Mutating a minibinder against a phage tail protein

The target is a phage tail protein: MLTINTNGKVLELKFGLGELNAVDKALGLEIEKINLGEGFEMLVPKLQTANPLALAKIIPALTLNQPGRPKTEDEVLEVLKAVKEQFGSLQAFCDAVLNEMKHHFLTQDLVKDIEVTVPTQTTVQ

The starting binder is: SDEEIVEEVRSELIRIRAGAKNVEDAQQLLDFKIKRILRRRIGPLSPEVKRRIKELIREYFRTGDPEPVLDFVRYVLRNN

The two are predicted to dock like this:
Amino acid sequence: MLTINTNGKVLELKFGLGELNAVDKALGLEIEKINLGEGFEMLVPKLQTANPLALAKIIPALTLNQPGRPKTEDEVLEVLKAVKEQFGSLQAFCDAVLNEMKHHFLTQDLVKDIEVTVPTQTTVQ
Amino acid sequence: SDEEIVEEVRSELIRIRAGAKNVEDAQQLLDFKIKRILRRRIGPLSPEVKRRIKELIREYFRTGDPEPVLDFVRYVLRNN
Repeated sequence: MLTINTNGKVLELKFGLGELNAVDKALGLEIEKINLGEGFEMLVPKLQTANPLALAKIIPALTLNQPGRPKTEDEVLEVLKAVKEQFGSLQAFCDAVLNEMKHHFLTQDLVKDIEVTVPTQTTVQ
Repeated sequence: SDEEIVEEVRSELIRIRAGAKNVEDAQQLLDFKIKRILRRRIGPLSPEVKRRIKELIREYFRTGDPEPVLDFVRYVLRNN
């Protein structure tokens, strides 16, 4: 389970059909004649590069039915600030999302062979 | 078959470049799709193979010539 703590609320990232359809729609608008599911496929490369403009679309999609879902540009910005504070960086958050996707039925095959960087100092004794 | 895989990759290269409104997004999608097509056939890809695919996709968008990508895909399939 992966969560964002913001404004005293807990947003759980969900990977159900509704959430993934919202991702597909949100990320699929930049390629003409895109096939169904190609926006969903873009989730992986967008997380790998921690693109903040893509995260602004991804987070509302993965929290689609959550009471604290960010709805405005300002609310999304506040969530991104909270994510950076909670995880240390946007990349660390994206790595956590990629790792979480390995545990969900609908996303596990998409990320099966994706190497996820652990946000830690391996030289610590 | 290897030929079917190469033709699938060719079709994706042509369609996605022709429909690209954002070159970076189109390159990212192609990179992901080609790697996934290869991974399904031959399993995990080495970092060198993954890096070369990304480079060849960038070159494809500059030149419009899909054959260098397809030649590399043939090479990868043959050596596995």

All structures and binding outcomes here come from computation rather than measurement.

Does mutating binder leucine 29 to valine give the target a stronger partner than the incumbent (the best design so far, here the starting one)?

Result: No, a much weaker one is predicted. Binder Leu29, in helix 2, nestles against target Ile31, Glu38 and Met42, and with valine no reliable bound arrangement emerges. Valine is also hydrophobic, but it is shorter and less suited to a helix, so it may fail to fill this space.

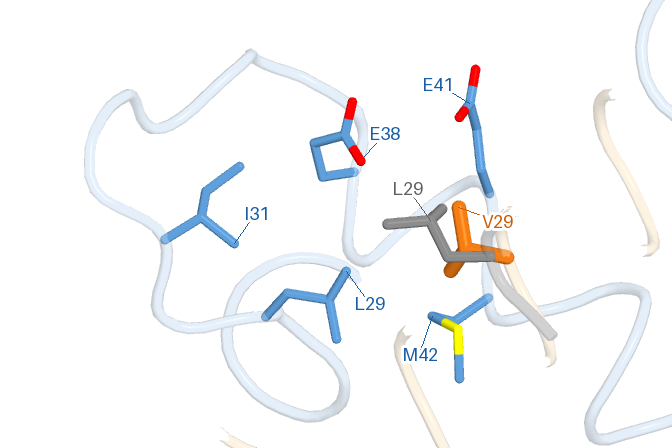
Leucine 29 to valine, with the old side chain gray, the new one orange, and target residues including Ile31, Glu38 and Met42 blue. Only one of the repeated predictions is pictured each time, with dashes for its possible hydrogen bonds; the text follows the consensus of the predictions, so the two can differ.

What is the verdict on binder tyrosine 75 to glutamate?

Result: Neutral for predicted binding, so the incumbent stays. Neither side chain at this helix 4 position makes lasting contact with the target, which probably explains why the new charge matters so little.

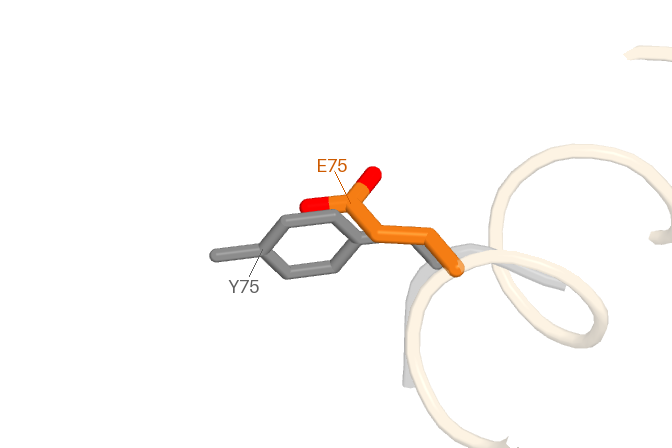
Tyrosine 75 to glutamate, with no target residue near enough to draw.

Will aspartate 25 to histidine, lysine 33 to leucine and arginine 39 to tyrosine let the binder engage the target more strongly?

Result: No, far less strongly, by prediction. In the incumbent, these helix 2 residues all form salt bridges: Asp25 with target Lys46, Lys33 with target Glu38 and Glu41, and Arg39 with target Asp113. The variant cannot be placed with confidence, plausibly because those complementary charges are gone.

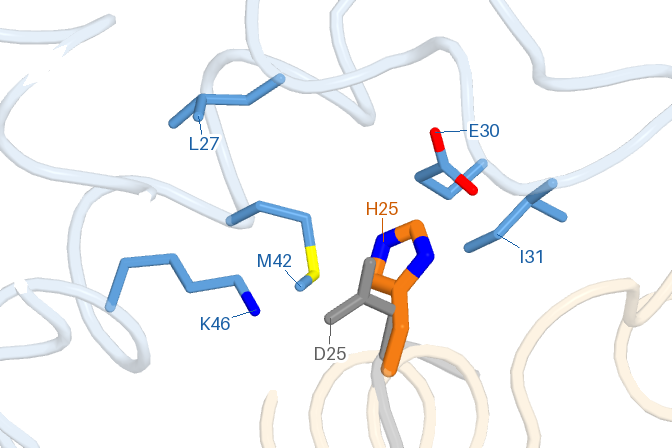
Aspartate 25 to histidine, overlaid on the incumbent's pose near target Glu30, Met42 and Lys46.

What is the likely effect of binder serine 11 to glutamate, lysine 21 to arginine and alanine 26 to arginine?

Result: Likely no real change in modelled binding, and none is kept. Position 11, in helix 1, makes no steady contact either way. Loop residue 21 trades its backbone hydrogen bond to target Glu30 and its packing against Glu32 for a salt bridge with Glu32. In helix 2, Ala26 only grazes target Ile31, whereas Arg26 rests against it and hydrogen bonds to the Glu32 backbone.

Elsewhere, binder Asn22 gains a hydrogen bond to the target's Glu30 backbone, but binder Gly19 and Leu29 lose their contacts with target Glu32 and Ile31, respectively. Gains and losses seem to cancel.

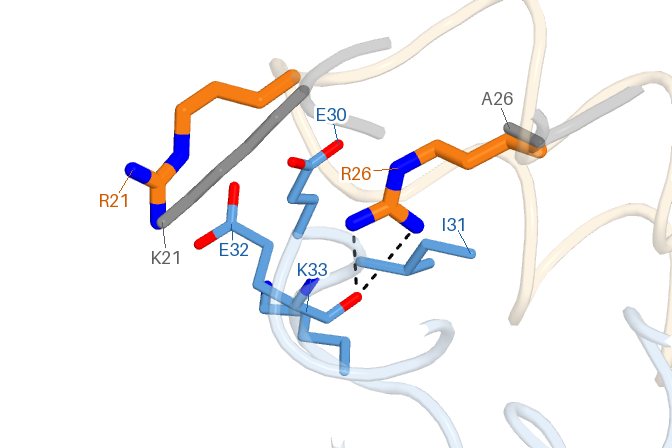
Lysine 21 to arginine and alanine 26 to arginine, beside target Glu30, Ile31 and Glu32.

Judge the binder carrying arginine 15 to phenylalanine, glycine 19 to proline and aspartate 25 to glutamate: does binding drop?

Result: Yes, predicted binding drops sharply, with no dependable complex. In helix 1, Arg15 pairs with target Glu38 and hydrogen bonds to the backbone of target Lys33, while Gly19 bonds backbone to backbone with target Glu32. Phenylalanine can make neither arginine interaction, proline restricts the backbone, and glutamate lengthens the side chain facing target Lys46. Any of these could contribute.

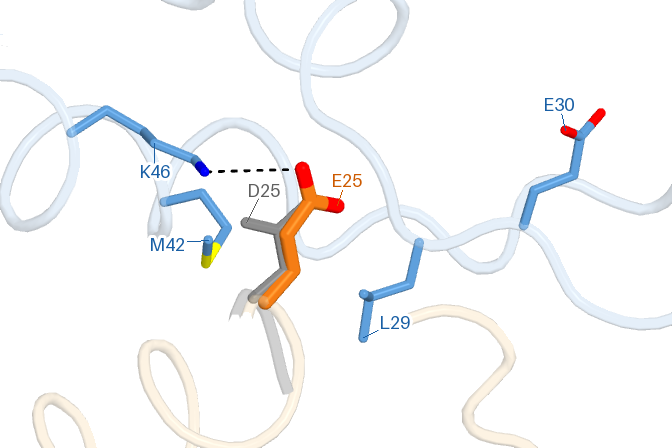
Aspartate 25 to glutamate, near target Glu30, Met42 and Lys46.

Does binder lysine 21 to arginine, on its own, give the target a stronger partner than the incumbent?

Result: No, an equivalent one is predicted, and the incumbent stays. Arg21 keeps the backbone bond to target Glu30 and the packing against Glu32. It adds a hydrogen bond to the backbone of target Leu29, and both it and binder Asn22 now lean on target Glu30. Extra contacts need not make a better design.

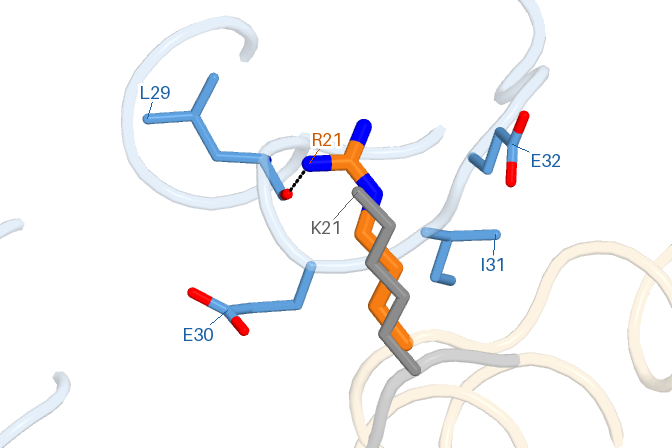
Lysine 21 to arginine, beside target Leu29, Glu30 and Glu32.

What is the verdict on binder arginine 15 to lysine, aspartate 25 to leucine and lysine 33 to arginine?

Result: Severely detrimental to computed binding, leaving no convincing placement. Leucine cannot replace Asp25's salt bridge to target Lys46. The other two mutations preserve the positive charges facing target Glu38 but alter reach and hydrogen bonding geometry, so they may share the blame.

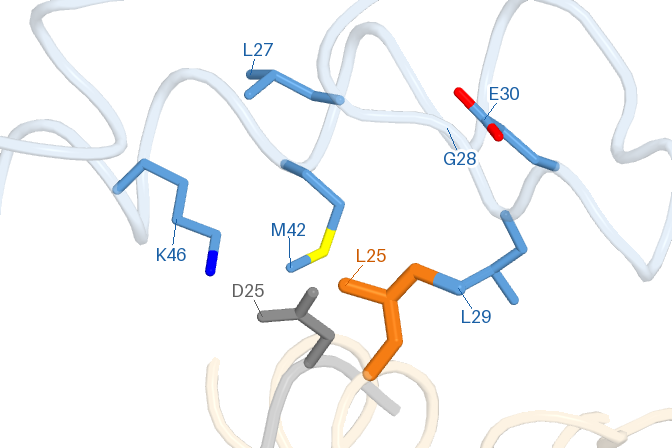
Aspartate 25 to leucine, near target Glu30, Met42 and Lys46.

Will glutamine 28 to valine, leucine 29 to arginine and lysine 33 to asparagine let the binder engage the target more strongly?

Result: No, less strongly in the prediction, and its position becomes uncertain. Binder Gln28, in helix 2, lies against target Pro45 and hydrogen bonds to target Lys46, a bond valine's side chain cannot make. Arginine brings charge to leucine's largely hydrophobic site, and asparagine gives up the salt bridges to target Glu38 and Glu41. Each is a plausible cost.

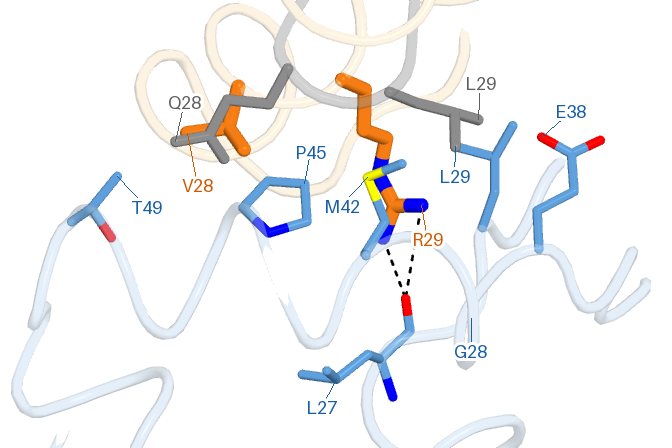
Leucine 29 to arginine and glutamine 28 to valine, near target Glu38, Met42 and Pro45.

What is the likely effect of binder arginine 40 to glutamine?

Result: No real change in binding is expected, and the mutation is not kept. Although position 40 lies in helix 2 with many interface residues, neither side chain holds on to the target, so this charge appears dispensable.

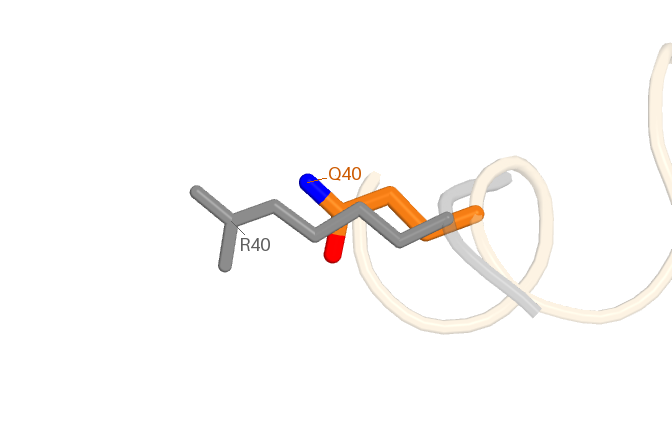
Arginine 40 to glutamine, with no target residue in drawing range.

Judge the binder carrying serine 46 to proline, valine 73 to isoleucine and leucine 77 to isoleucine: does binding drop?

Result: No, predicted binding holds steady, and the incumbent remains. Position 46 is in a loop and the others are in helix 4. None has a persistent target contact before or after.

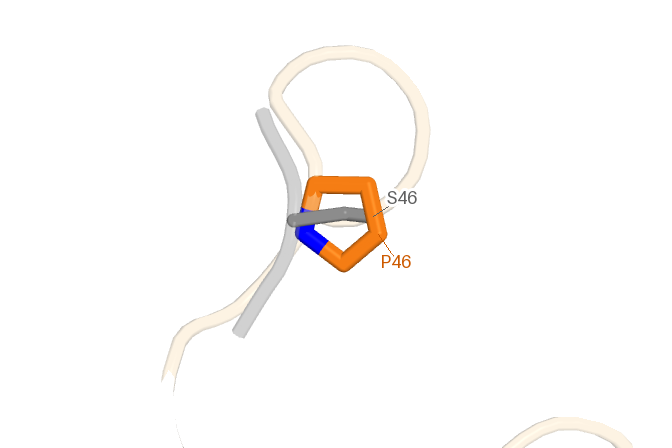
Serine 46 to proline, with no target residue close enough to show.

Do binder alanine 26 to leucine, glutamine 28 to aspartate and arginine 39 to valine give the target a stronger partner?

Result: No, a weaker one is predicted, without a trustworthy bound structure. Leucine adds bulk where Ala26 brushes target Ile31, though arginine is accommodated there in an earlier trial. Aspartate may be too short to reproduce Gln28's contacts with target Pro45 and Lys46, and valine cannot form Arg39's salt bridge to target Asp113. The trial does not separate these effects.

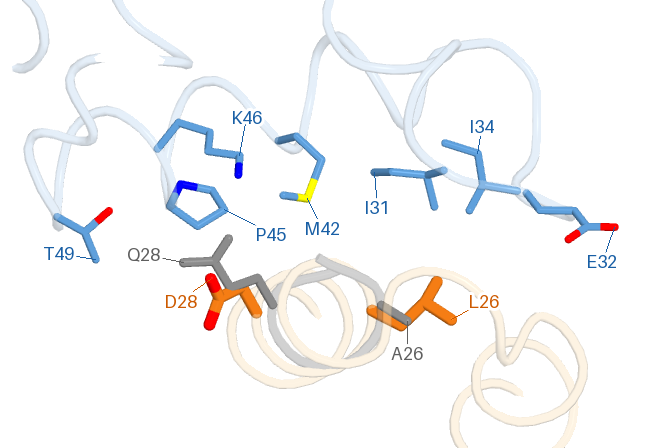
Glutamine 28 to aspartate and alanine 26 to leucine, near target Ile31, Pro45 and Lys46.

What is the verdict on binder lysine 33 to glutamate, arginine 36 to isoleucine and arginine 39 to phenylalanine?

Result: Highly detrimental to predicted binding, with no clear bound position. The original helix 2 residues all meet acidic partners: Lys33 pairs with target Glu38 and Glu41, Arg36 with target Glu41, and Arg39 with target Asp113. Removing these positive charges and adding a negative one probably turns attraction into repulsion.

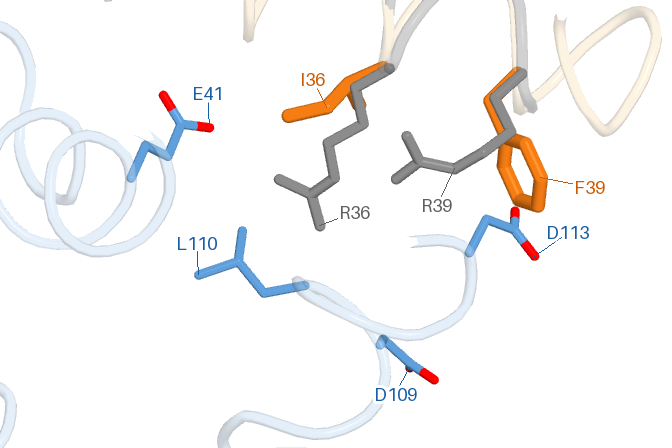
Arginine 39 to phenylalanine and arginine 36 to isoleucine, overlaid on the incumbent's pose near target Glu41, Leu110 and Asp113.

Will arginine 15 to tyrosine let the binder engage the target more strongly?

Result: No, far less strongly, as modelled, and no reliable complex forms. This single mutation isolates binder Arg15. Tyrosine can donate a hydrogen bond but is uncharged, so it presumably cannot replace a side chain that both pairs with target Glu38 and reaches the backbone of target Lys33.

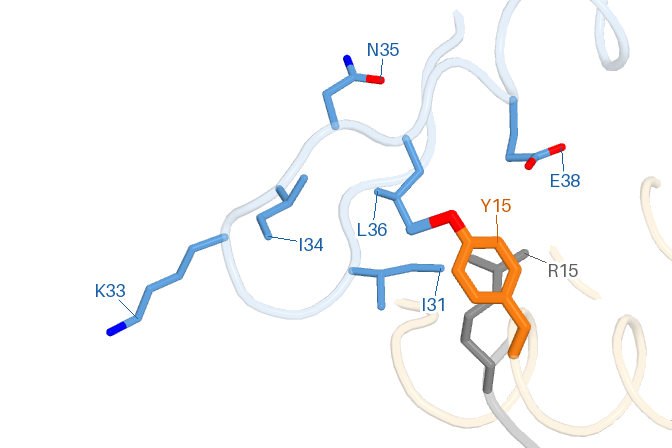
Arginine 15 to tyrosine, near target Lys33, Ile34 and Glu38.

What is the likely effect of binder glutamate 12 to asparagine?

Result: A large gain in binding is predicted, and this variant becomes the incumbent. Glu12, in helix 1, holds a negative charge close to target Glu38, whereas neutral Asn12 only just touches that residue. Relief of repulsion is the likely explanation, especially as binder Arg15 and Lys33 both pair with the same glutamate. Binder Lys21 and Asn22 also gain packing against target Glu30.

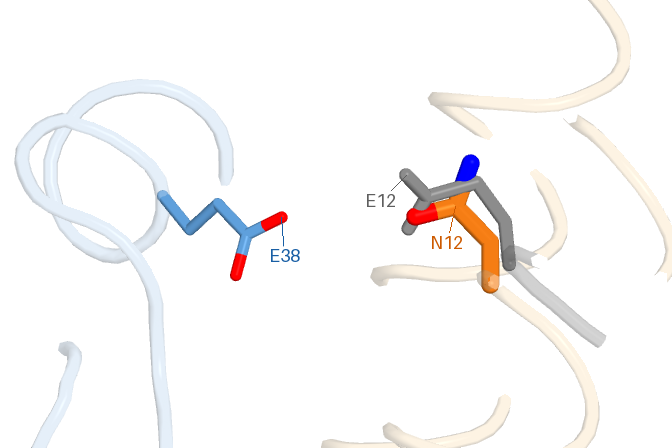
Glutamate 12 to asparagine, beside target Glu38.

Judge the binder that adds aspartate 2 to asparagine, isoleucine 37 to methionine and leucine 77 to methionine: does binding drop?

Result: No, predicted binding climbs, and all three join Asn12 in the incumbent. These positions, in helices 1, 2 and 4 respectively, have no stable target contact before or after. The contacts do not explain the gain, and no single mutation can take credit.

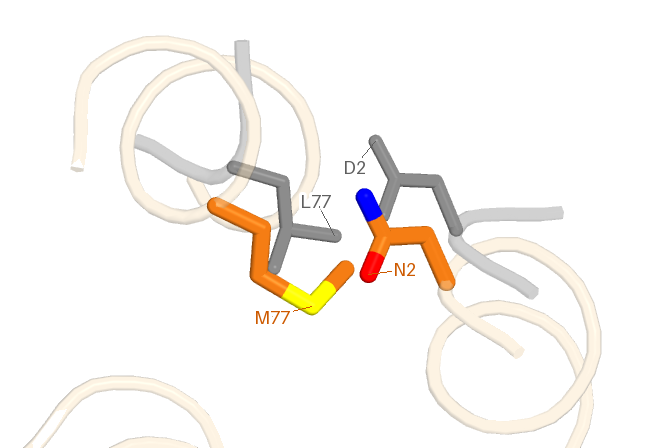
Aspartate 2 to asparagine and leucine 77 to methionine, with no target residue near enough to draw.

Do binder isoleucine 16 to tryptophan, alanine 18 to isoleucine and leucine 29 to methionine give the target a stronger partner than the incumbent?

Result: No, a far weaker one is predicted, and its placement is unresolved. In helix 1, Ile16 lightly touches target Ile31 and Glu38, while Ala18 makes no steady contact. Bulky tryptophan could crowd the patch that binder Leu29 also uses, and flexible methionine may fit it less well than leucine.

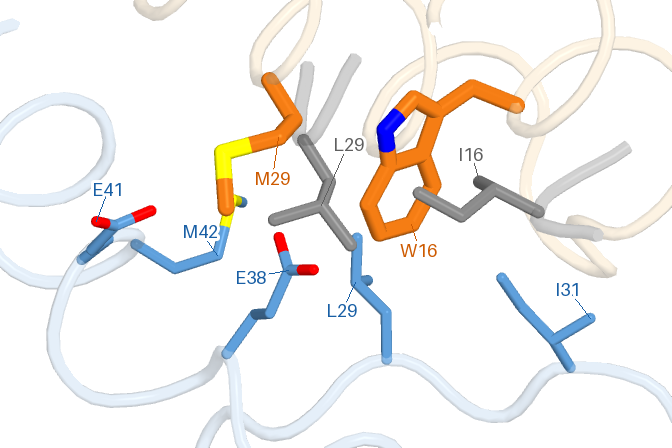
Leucine 29 to methionine and isoleucine 16 to tryptophan, near target Ile31, Glu38 and Met42.

What is the verdict on binder aspartate 25 to glutamate, glutamine 28 to tyrosine and leucine 29 to phenylalanine?

Result: Strongly detrimental to modelled binding, with no credible complex. In the incumbent, Asp25 and Gln28 both engage target Lys46, while Asp25 and Leu29 both rest on target Met42. Every replacement is larger, so together they may overfill a closely fitted surface.

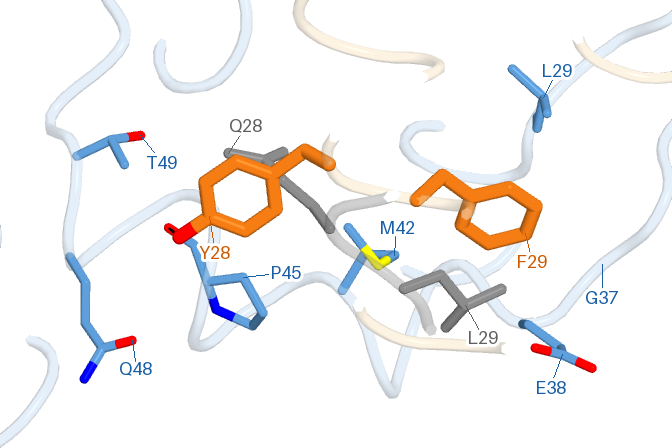
Leucine 29 to phenylalanine and glutamine 28 to tyrosine, near target Glu38, Met42 and Pro45.

Will asparagine 22 to aspartate, leucine 29 to proline and arginine 39 to tyrosine let the binder engage the target more strongly?

Result: No, much less strongly, by prediction, and where it sits is unclear. Loop residue Asn22 lies against target Glu30 and shares a backbone bond with it, so aspartate may be repelled. Proline probably disrupts helix 2 along with leucine's packing, and tyrosine removes a positive charge beside target Asp113.

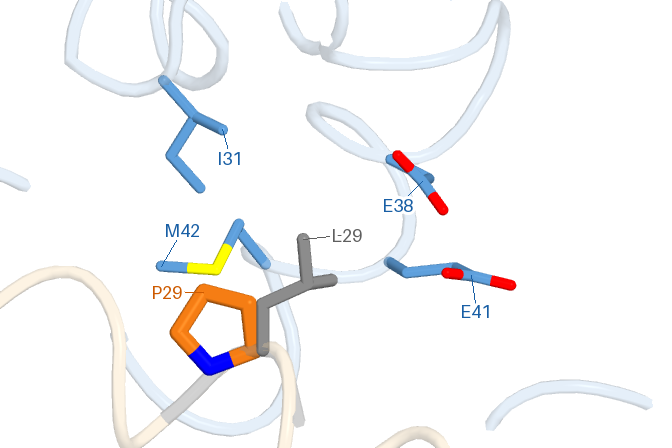
Leucine 29 to proline, overlaid on the incumbent's pose near target Ile31, Glu38 and Met42.

The best design overall carries aspartate 2 to asparagine, glutamate 12 to asparagine, isoleucine 37 to methionine and leucine 77 to methionine. It is predicted to bind far better than the start, through a confidently modelled interface.

Its sequence is: SNEEIVEEVRSNLIRIRAGAKNVEDAQQLLDFKIKRMLRRRIGPLSPEVKRRIKELIREYFRTGDPEPVLDFVRYVMRNN

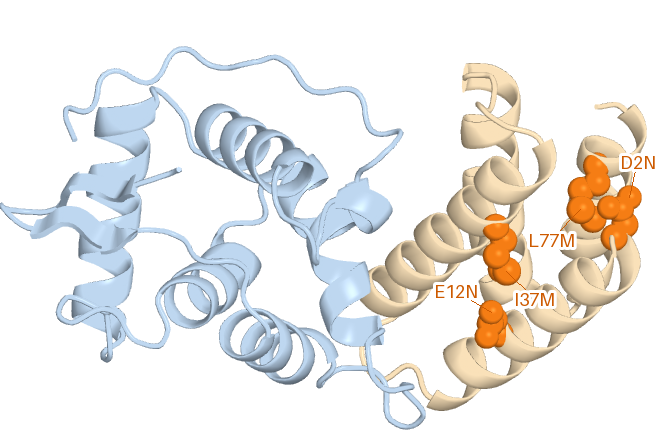
The whole final complex, with the target pale blue, the binder pale orange and the mutated side chains as orange spheres.

The predictions favor a binder that complements the target's acidic patch at Glu38 and Glu41. The clearest evidence supports arginine at binder position 15 and neutral asparagine in place of glutamate at 12. Combined mutations also suggest keeping binder Lys33 and Arg36 positive for this patch, and Arg39 for target Asp113. Target Lys46 appears best served by the short, acidic binder Asp25 and the hydrogen bonding Gln28.

For packing, the predictions favor leucine at binder position 29, against target Ile31 and Met42. Every variant that replaces it fares worse, even with valine alone. Binder Phe32 supplies an aromatic ring against target Val44, Pro45 and Leu110, though no trial tests it. Binder Gly19, Lys21 and Asn22 hold the target's Glu30 to Glu32 loop through backbone bonds, and arginine serves about as well at 21. The changes to avoid are negative charge near target Glu38, loss of the salt bridges, reshaping of Leu29 and, more tentatively, proline or extra bulk at the closely fitted positions.